# Minibinder design against a DUF928 protein

The target is a DUF928 domain-containing protein from Calotrichaceae.

Target sequence: MLNKKYLRFMLILLFATSFVTTDSFSNLTSTQTFAQVRVADFFGLWRRKDERKVSRTSRSGGVCPITPGIFETYLLWHERPLFVWKSSGNQDANLVVREYDSQTEVWRQPVNTSAQKFVYGAEKALEPGKLYQWQLVNKSRGLNESVTFQIMSETERAKIQSGLQALEQNSKLAKLSPEDIALKKAHYFLDYQIKHQNSDRTYLPWSDALQSLYEVDKPSASFVEQRDKFIVSLCSSNSTASK

Starting binder, our first reference: MTWQELQVDIWVLREEIKFEGERELARQIEALRQEFRREKKATGATSEEVLRRLERRFYRILRKFRRAKRRKAAQ

The predicted pose of the binder on its target:
């Protein structure tokens, strides 16, 4: 039995908490579902002013590459990357992945450009530490400039794997929805900092954050819509041409 | 540093040099990239002596680039 001192203290804490949560909850339920508000807020906060871009100009097909290797960093944790692009056209193409130095083709996947995405599906995963390039091609013509990316070293991948395992365990205990888990994983990647001894720039695994949002089984229509709007905005809002 | 690690470092430095607009250093790092490719092919990426020579050349270019960036920051 709590004495009167603790009871009054507990009531004050509950009252203050109730005011904050009541106001926030009322606003959320009055205009949007909880999931819709969270996803919109996430993407609204995601944009970064200073973004590195590989030229996405193409004479035909109108293909805008999105990931991997376009924004923020070339580094990936995923050994089977998700390739994402936007295309105004509907044409047959091949998604080609090559080793950077040798230009040896390691994977060729027939796609239609309207598919907008494809997961790396070769029998063997891409190798840690290596540089690769990807490109959509129609016969001999590149529909976009080749994009370079690196799979993280085994050491760096192990650090992230440990962080993700802890996050997933905590999310299971909290009984988070698959969409909430995906958002937490994306946040983990966006907060992760990679330092290279030979560069004074800080990198983050931007592409892995995006790929996490595609790892939702049976996502809600709202989640898909917000994710797709974000992807489209990347091609229209960031036309930093090389000077 | 391994052959693979140096390949990545050369690529990263080349991209950073391009971003900063350092045209002379861009020529130097491109020449290094081409030498790296030739020597990797010629030795099968197995010669420690060749790797150390390429690595020393890489660090010379990196030091010049860092000095150039410090001069810009002081302006």
């Amino acid at each position: 039995m709590l004495n009167k001192k603790y009871l009054r203290f507990m009531l004050i804490l509950l009252f203050a908490t109730s005011f904050v949560t009541t106001d926030s909850f009322s606003n959320l339920t009055s205009t949007q579902t909880f999931a819709q508000v969270r996803v919109a807020d996430f993407f609204g906060l995601w944009r970064r002013k200073d973004e590195r871009k590989v030229s996405r100009t193409s004479r035909s097909g109108g293909v805008c590459p999105i990931t991997p290797g376009i924004f923020e960093t070339y580094l990936l944790w995923h050994e089977r990357p998700l390739f994402v692009w936007k295309s105004s056209g509907n044409q047959d193409a091949n998604l080609v992945v090559r080793e950077y130095d040798s230009q040896t083709e390691v994977w060729r996947q027939p796609v239609n450009t309207s598919a907008q995405k494809f997961v790396y599906g070769a029998e063997k995963a891409l190798e840690p530490g290596k540089l690769y390039q990807w490109q959509l091609v129609n016969k001999s013509r590149g529909l976009n400039e080749s994009v370079t990316f690196q799979i993280m070293s085994e050491t760096e991948r192990a650090k992230i794997q440990s962080g993700l395992q802890a996050l997933e365990q905590n999310s299971k205990l909290a009984k988070l929805s698959p969409e909430d888990i995906a958002l937490k994983k994306a946040h983990y990647f966006l907060d992760y900092q990679i330092k290279h001894q030979n560069s004074d720039r800080t990198y983050l695994p931007w592409s892995d954050a995006l790929q996490s949002l595609y790892e939702v089984d049976k996502p809600s229509a709202s989640f898909v819509e917000q994710r797709d709007k974000f992807i489209v905005s990347l091609c229209s809002s960031n036309s930093t041409a090389s000077k | 540093m391994t052959w693979q690690e140096l390949q990545v470092d050369i690529w990263v430095l080349r991209e950073e040099i391009k971003f900063e607009g350092e045209r002379e250093l861009a020529r130097q790092i491109e020449a290094l990239r081409q030498e790296f490719r030739r020597e990797k092919k010629a030795t099968g990426a197995t010669s420690e002596e060749v790797l150390r020579r390429l690595e020393r050349r890489f660090y010379r270019i990196l030091r010049k680039f860092r000095r150039a960036k410090r001069r810009k920051a002081a302006q």

All structures and binding effects here are computed, not measured, and may be mistaken.

## Along the binder's first helix

The Trp11→Phe substitution enhances predicted affinity. Both rings lie against target Tyr74, Tyr100, Leu131 and Thr148, a largely hydrophobic patch. Binder Gln7 and Glu16 gain contacts, so the smaller ring may let helix 1 settle more snugly. This design becomes the reference.

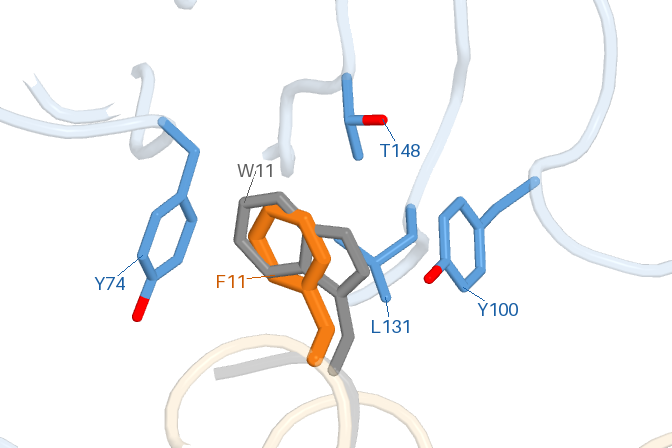
Trp11→Phe, old side chain gray and new orange, with target Tyr74, Tyr100, Leu131 and Thr148 in blue. Throughout, dashed lines are the polar contacts of just the one model drawn; the discussion ignores those that don't recur across predictions.

Relative to the reference, Phe19→Arg is predicted to make a roughly equivalent binder. The phenylalanine only grazes target Arg201. Arginine forms a salt bridge with target Glu72 but also brings its positive charge near Arg201, so attraction and repulsion may cancel. The reference stands.

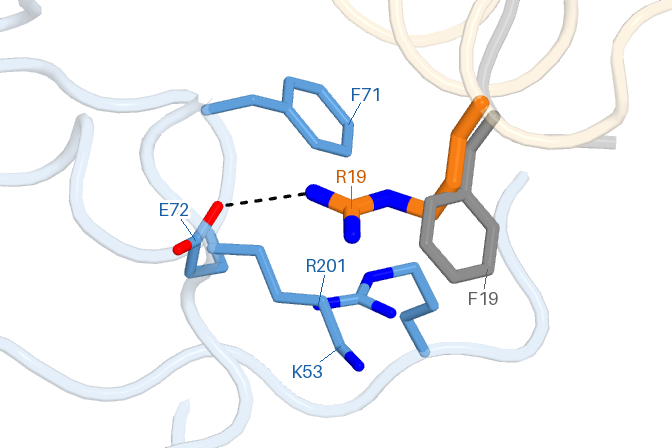
Phe19→Arg beside target Phe71, Glu72 and Arg201.

When Gln7→Leu is applied, predicted binding stays about the same. Leucine still rests against target Tyr100, Asp101 and Leu131 but cannot make glutamine's hydrogen bond to Asp101, and binder Gln4 leaves target Gly129 and Lys130. Extra nonpolar surface may offset these losses. The reference keeps Gln7.

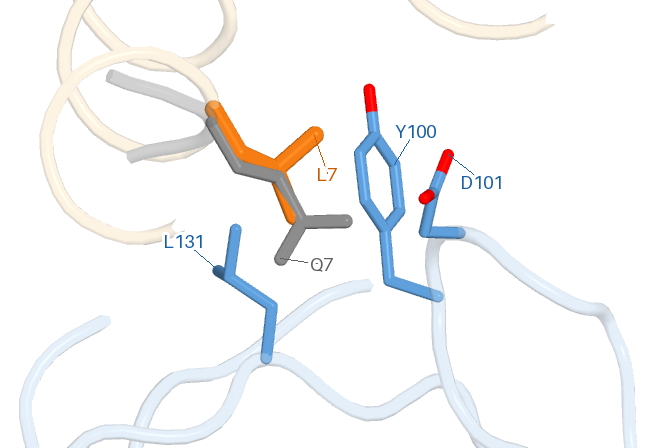
Gln7→Leu beside target Tyr100, Asp101 and Leu131.

With Arg14→Lys, Phe19→Arg and Phe36→His together, the modelled interaction is reinforced. Binder Arg19 again pairs with target Glu72, and now also lies against Arg201. Binder position 14 has no lasting contact before or after, and position 36, on helix 2, loses a faint touch on target Asp101. Since Phe19→Arg alone is neutral, the contacts do not readily explain the gain. All three substitutions enter the reference.

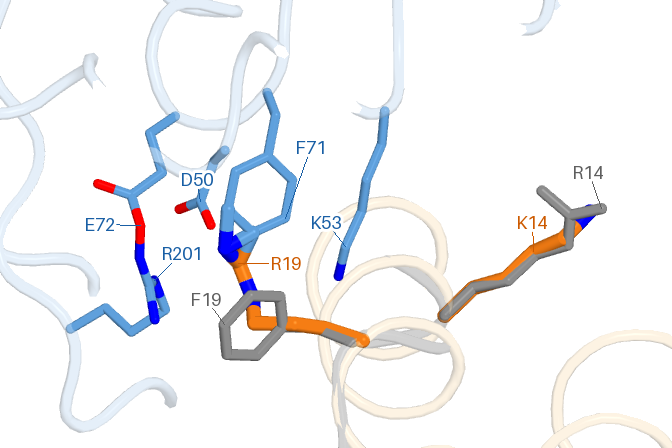
Phe19→Arg and Arg14→Lys, with target Phe71, Glu72 and Arg201.

## Helix 1 and its flanking helices

For Gln4→Ser, Val8→Asn, Arg33→Trp and Phe58→Gln, predicted binding moves sharply downward. The short serine loses glutamine's hydrogen bond to the backbone of target Gly129. Polar asparagine only skims target Leu131 and Gln150, where valine sits closely. Tryptophan forfeits arginine's salt bridge to target Asp101, and on helix 3, binder Gln58 trades packing against target Asn198 for a hydrogen bond. Any of these could contribute, and none is kept.

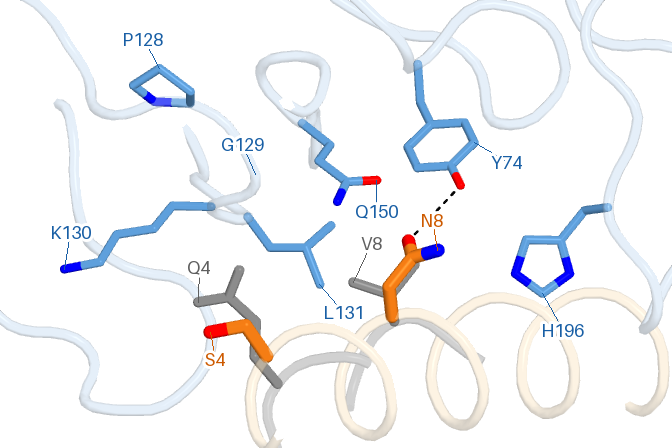
Val8→Asn and Gln4→Ser, with target Gly129, Lys130, Leu131 and Gln150.

The design with Glu16→Leu, Arg23→Glu, Gln34→Leu and Arg37→Phe is predicted to bind more tightly than the reference. Binder Glu16 hydrogen-bonds to target Ser199 and Tyr203 but sits near the negative Asp200. Leucine removes that repulsion and nestles against target Phe71, Ser199 and Arg201. Binder Phe37 gives up arginine's hydrogen bond to the backbone of target Asp101 and lies across Asp101 and Ser102. Binder positions 23 and 34 stay off the target, making 16 and 37 the likelier contributors, though neither is isolated. All four substitutions are carried forward.

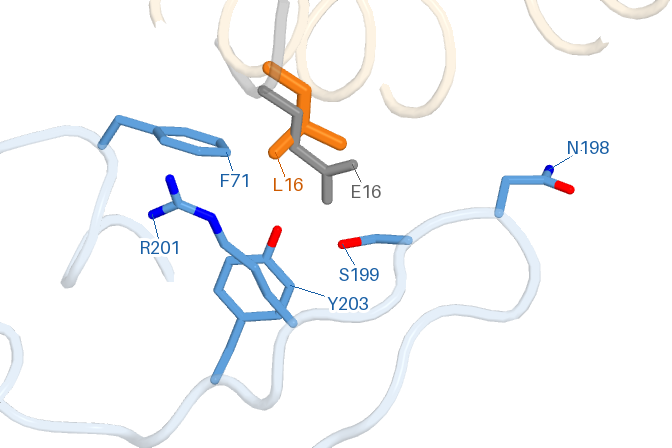
Glu16→Leu among target Phe71, Ser199, Arg201 and Tyr203.

The Gln7→Asp, Val8→Tyr, Val12→Leu and His36→Asn substitutions greatly reduce predicted affinity. Binder Asp7 replaces a hydrogen bond to target Asp101 with a like charge. The pose shifts: binder Tyr8 leaves target Leu131 and reaches Tyr74 and Tyr203, while binder Leu12 loses valine's contact with target Phe71. Binder position 36 has little contact to lose. Repulsion and added bulk plausibly displace the helix. The reference is retained.

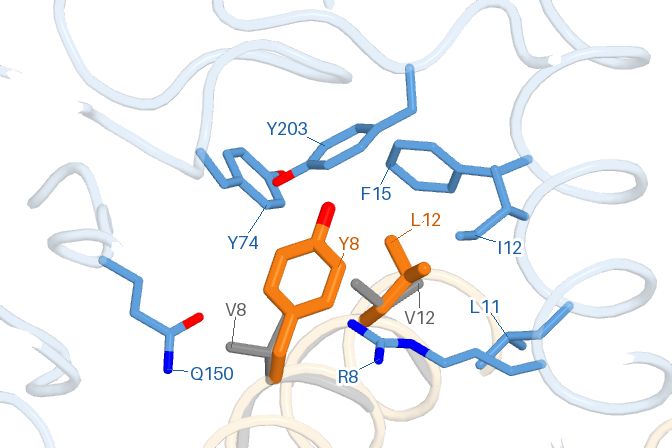
Val8→Tyr and Val12→Leu with target Tyr74, Gln150 and Tyr203, the old binder overlaid on the new pose.

Relative to the reference, Leu16→Val gives a binder of similar predicted strength. Valine keeps the contact with target Phe71 but no longer reaches Ser199 or Arg201, suggesting that those two contacts are dispensable here. The reference keeps Leu16.

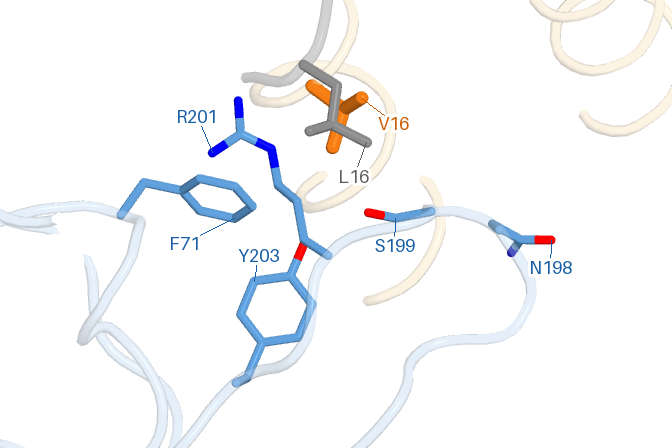
Leu16→Val beside target Phe71, Ser199 and Arg201.

When Gln4→Lys, Lys14→Gly, Phe58→Tyr and Lys69→Leu are applied, binding is expected to weaken greatly. Binder position 4 again loses its hydrogen bond to target Gly129, and tyrosine only brushes target Asn198, where phenylalanine makes close contact. The two replaced lysines hardly meet the target, although glycine may destabilize helix 1. Nothing is carried forward.

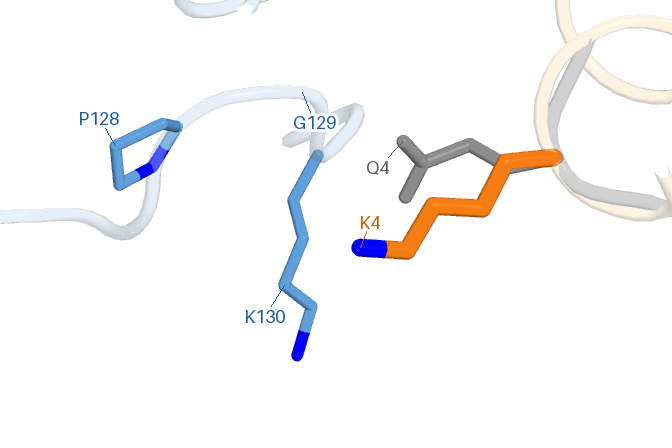
Gln4→Lys with target Pro128, Gly129 and Lys130, the old binder overlaid on the new pose.

## Around target Phe71 and Asp101

With Val12→Pro, Glu15→Asp and Arg66→Leu, the predicted interaction is severely undermined. In the reference, Val12 and Glu15 both lean on target Phe71, while binder Arg66 is peripheral. The variant cannot be placed reliably, so its contacts are unknown. Proline lacks the backbone NH that a helix needs, making distortion of helix 1 a reasonable suspicion. The reference stands.

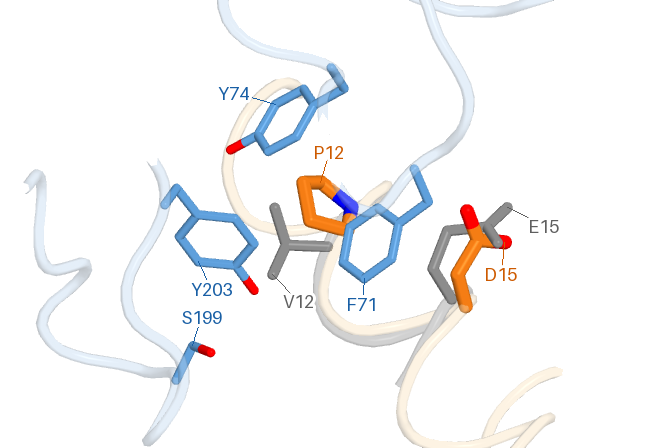
Val12→Pro and Glu15→Asp overlaid on the reference pose, with target Phe71, Tyr74, Ser199 and Tyr203.

For Gln7→Asn, Arg33→His and Phe37→Val, the predicted direction is downward. All three side chains shorten, losing respectively the hydrogen bond to target Asp101, the salt bridge to it, and the contact with target Ser102. New contacts with target His196 and Tyr100 evidently do not compensate. Reach toward Asp101 seems to matter, and the longer residues stay.

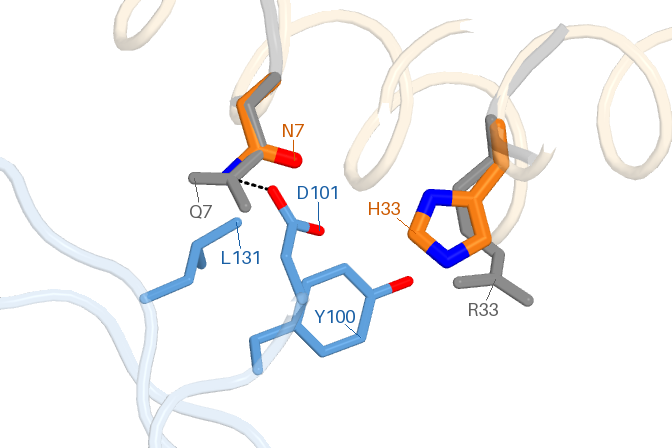
Gln7→Asn and Arg33→His beside target Tyr100, Asp101 and Leu131.

Gln7→Phe, Phe11→Tyr, Glu15→Gln and Leu16→Ala together are predicted to reduce affinity sharply. No dependable binding arrangement emerges, so we can reason only from the old contacts. Phenylalanine cannot donate glutamine's hydrogen bond to target Asp101, tyrosine adds a hydroxyl within the hydrophobic patch, and alanine may fall short of target Phe71, which binder Glu15 also touches. The design is set aside.

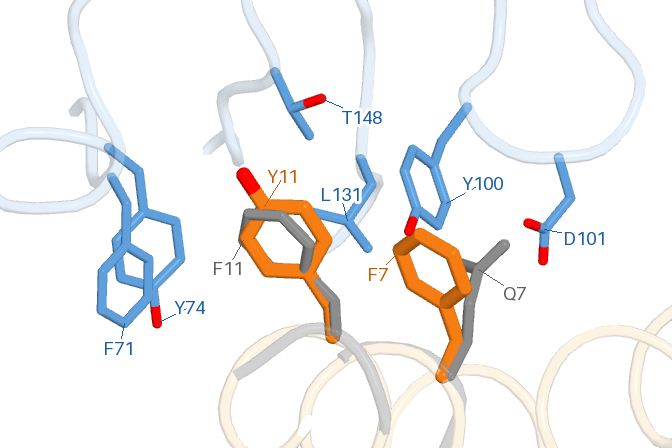
Phe11→Tyr and Gln7→Phe overlaid on the reference pose, with target Phe71, Tyr74, Tyr100, Asp101 and Leu131.

## The aromatic patch and its charged rim

The Val8→Asp, Phe11→Thr, Lys14→Val and Leu16→Asp substitutions greatly reduce computed affinity. Of the target residues surrounding binder Phe11, threonine retains only Tyr74. Binder Asp8 exchanges packing for a hydrogen bond to target Gln150, and binder Asp16 does likewise with target Ser199 and Tyr203. The new valine stays off the target. The pose shifts, probably because polar contacts cannot replace the buried nonpolar surface. The reference is unchanged.

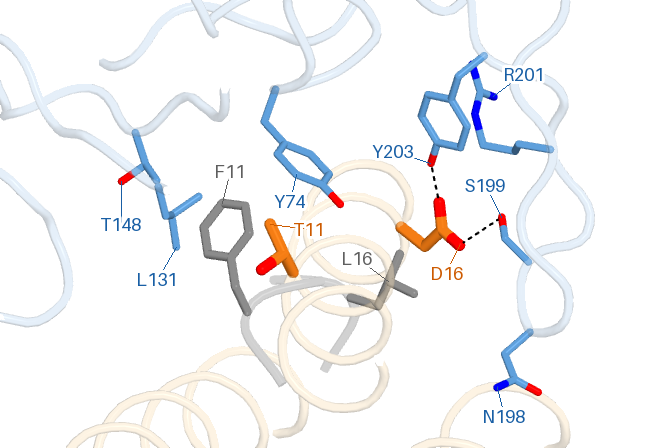
Phe11→Thr and Leu16→Asp, with target Tyr74, Leu131, Thr148, Ser199 and Tyr203.

Relative to the reference, Lys14→Arg, Leu16→Asp and Phe37→Gly make a poorer predicted binder. Aspartate gains a hydrogen bond to target Ser199 and a salt bridge to Arg201, but abandons Phe71. Glycine leaves target Asp101 and Ser102 without the ring against them, and binder Arg33 loses its salt bridge. Binder Arg14 makes no lasting contact. The losses apparently outweigh the new polar bonds, and the reference stays.

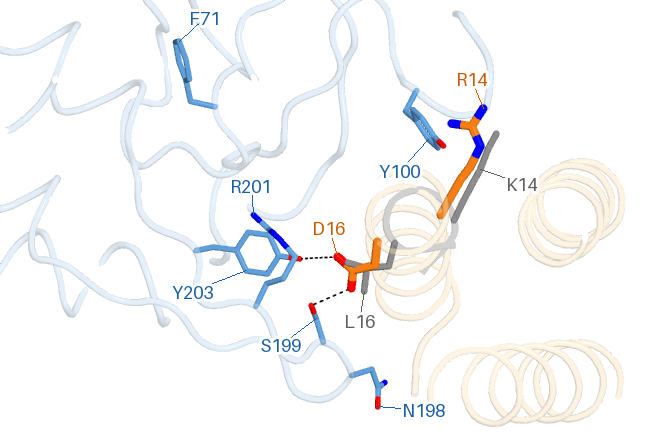
Leu16→Asp and Lys14→Arg, with target Phe71, Tyr100, Ser199 and Arg201.

When Arg19→Lys, Arg33→Lys, Tyr59→Trp and Leu62→Ile are applied, binding is expected to weaken. Binder Lys19 still pairs with target Glu72 but loses Phe71. Binder Lys33 loses the salt bridge to target Asp101, although binder Lys40 gains one. On helix 3, tryptophan loses tyrosine's marginal contacts, while isoleucine keeps target Asn198. Arginine's reach and flat guanidinium group may matter beyond its charge. These substitutions are not kept.

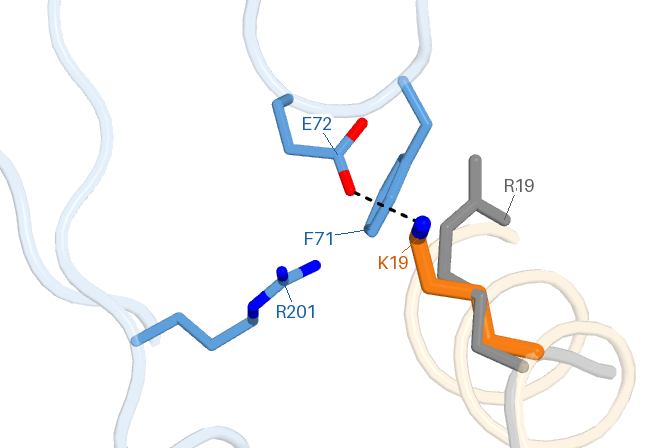
Arg19→Lys beside target Phe71, Glu72 and Arg201.

## The whole interface

The best design carries Trp11→Phe, Arg14→Lys, Glu16→Leu, Phe19→Arg, Arg23→Glu, Gln34→Leu, Phe36→His and Arg37→Phe. It is predicted to bind far better than the start, with a confidently modelled interface.

Final sequence: MTWQELQVDIFVLKELIKREGEEELARQIEALRLEHFREKKATGATSEEVLRRLERRFYRILRKFRRAKRRKAAQ

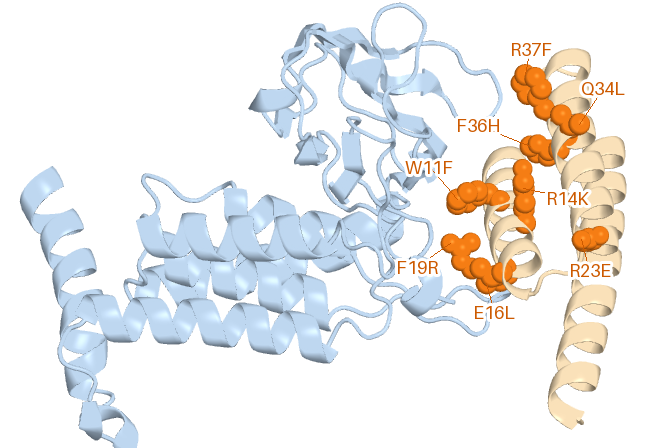
The final complex, target pale blue and binder pale orange, with side chains that differ from the start as orange spheres.

The predictions favor a nonpolar face on binder helix 1: phenylalanine at 11 for the target's aromatic patch, compact valines at 8 and 12, and leucine or valine at 16 against target Phe71. Around it, they favor binder Gln4 for the backbone of target Gly129, glutamine or leucine at 7, and arginine at 19 near target Glu72. Binder Arg33 and Phe37 engage target Asp101, while binder Asp9, Phe58 and Leu62 hold target Asn198.

They disfavor acidic residues at binder positions 7, 8 and 16, extra bulk at 8 and 12, shorter side chains facing target Asp101, and proline or glycine within the helices. Most of these preferences come from combined substitutions, so each remains an inference.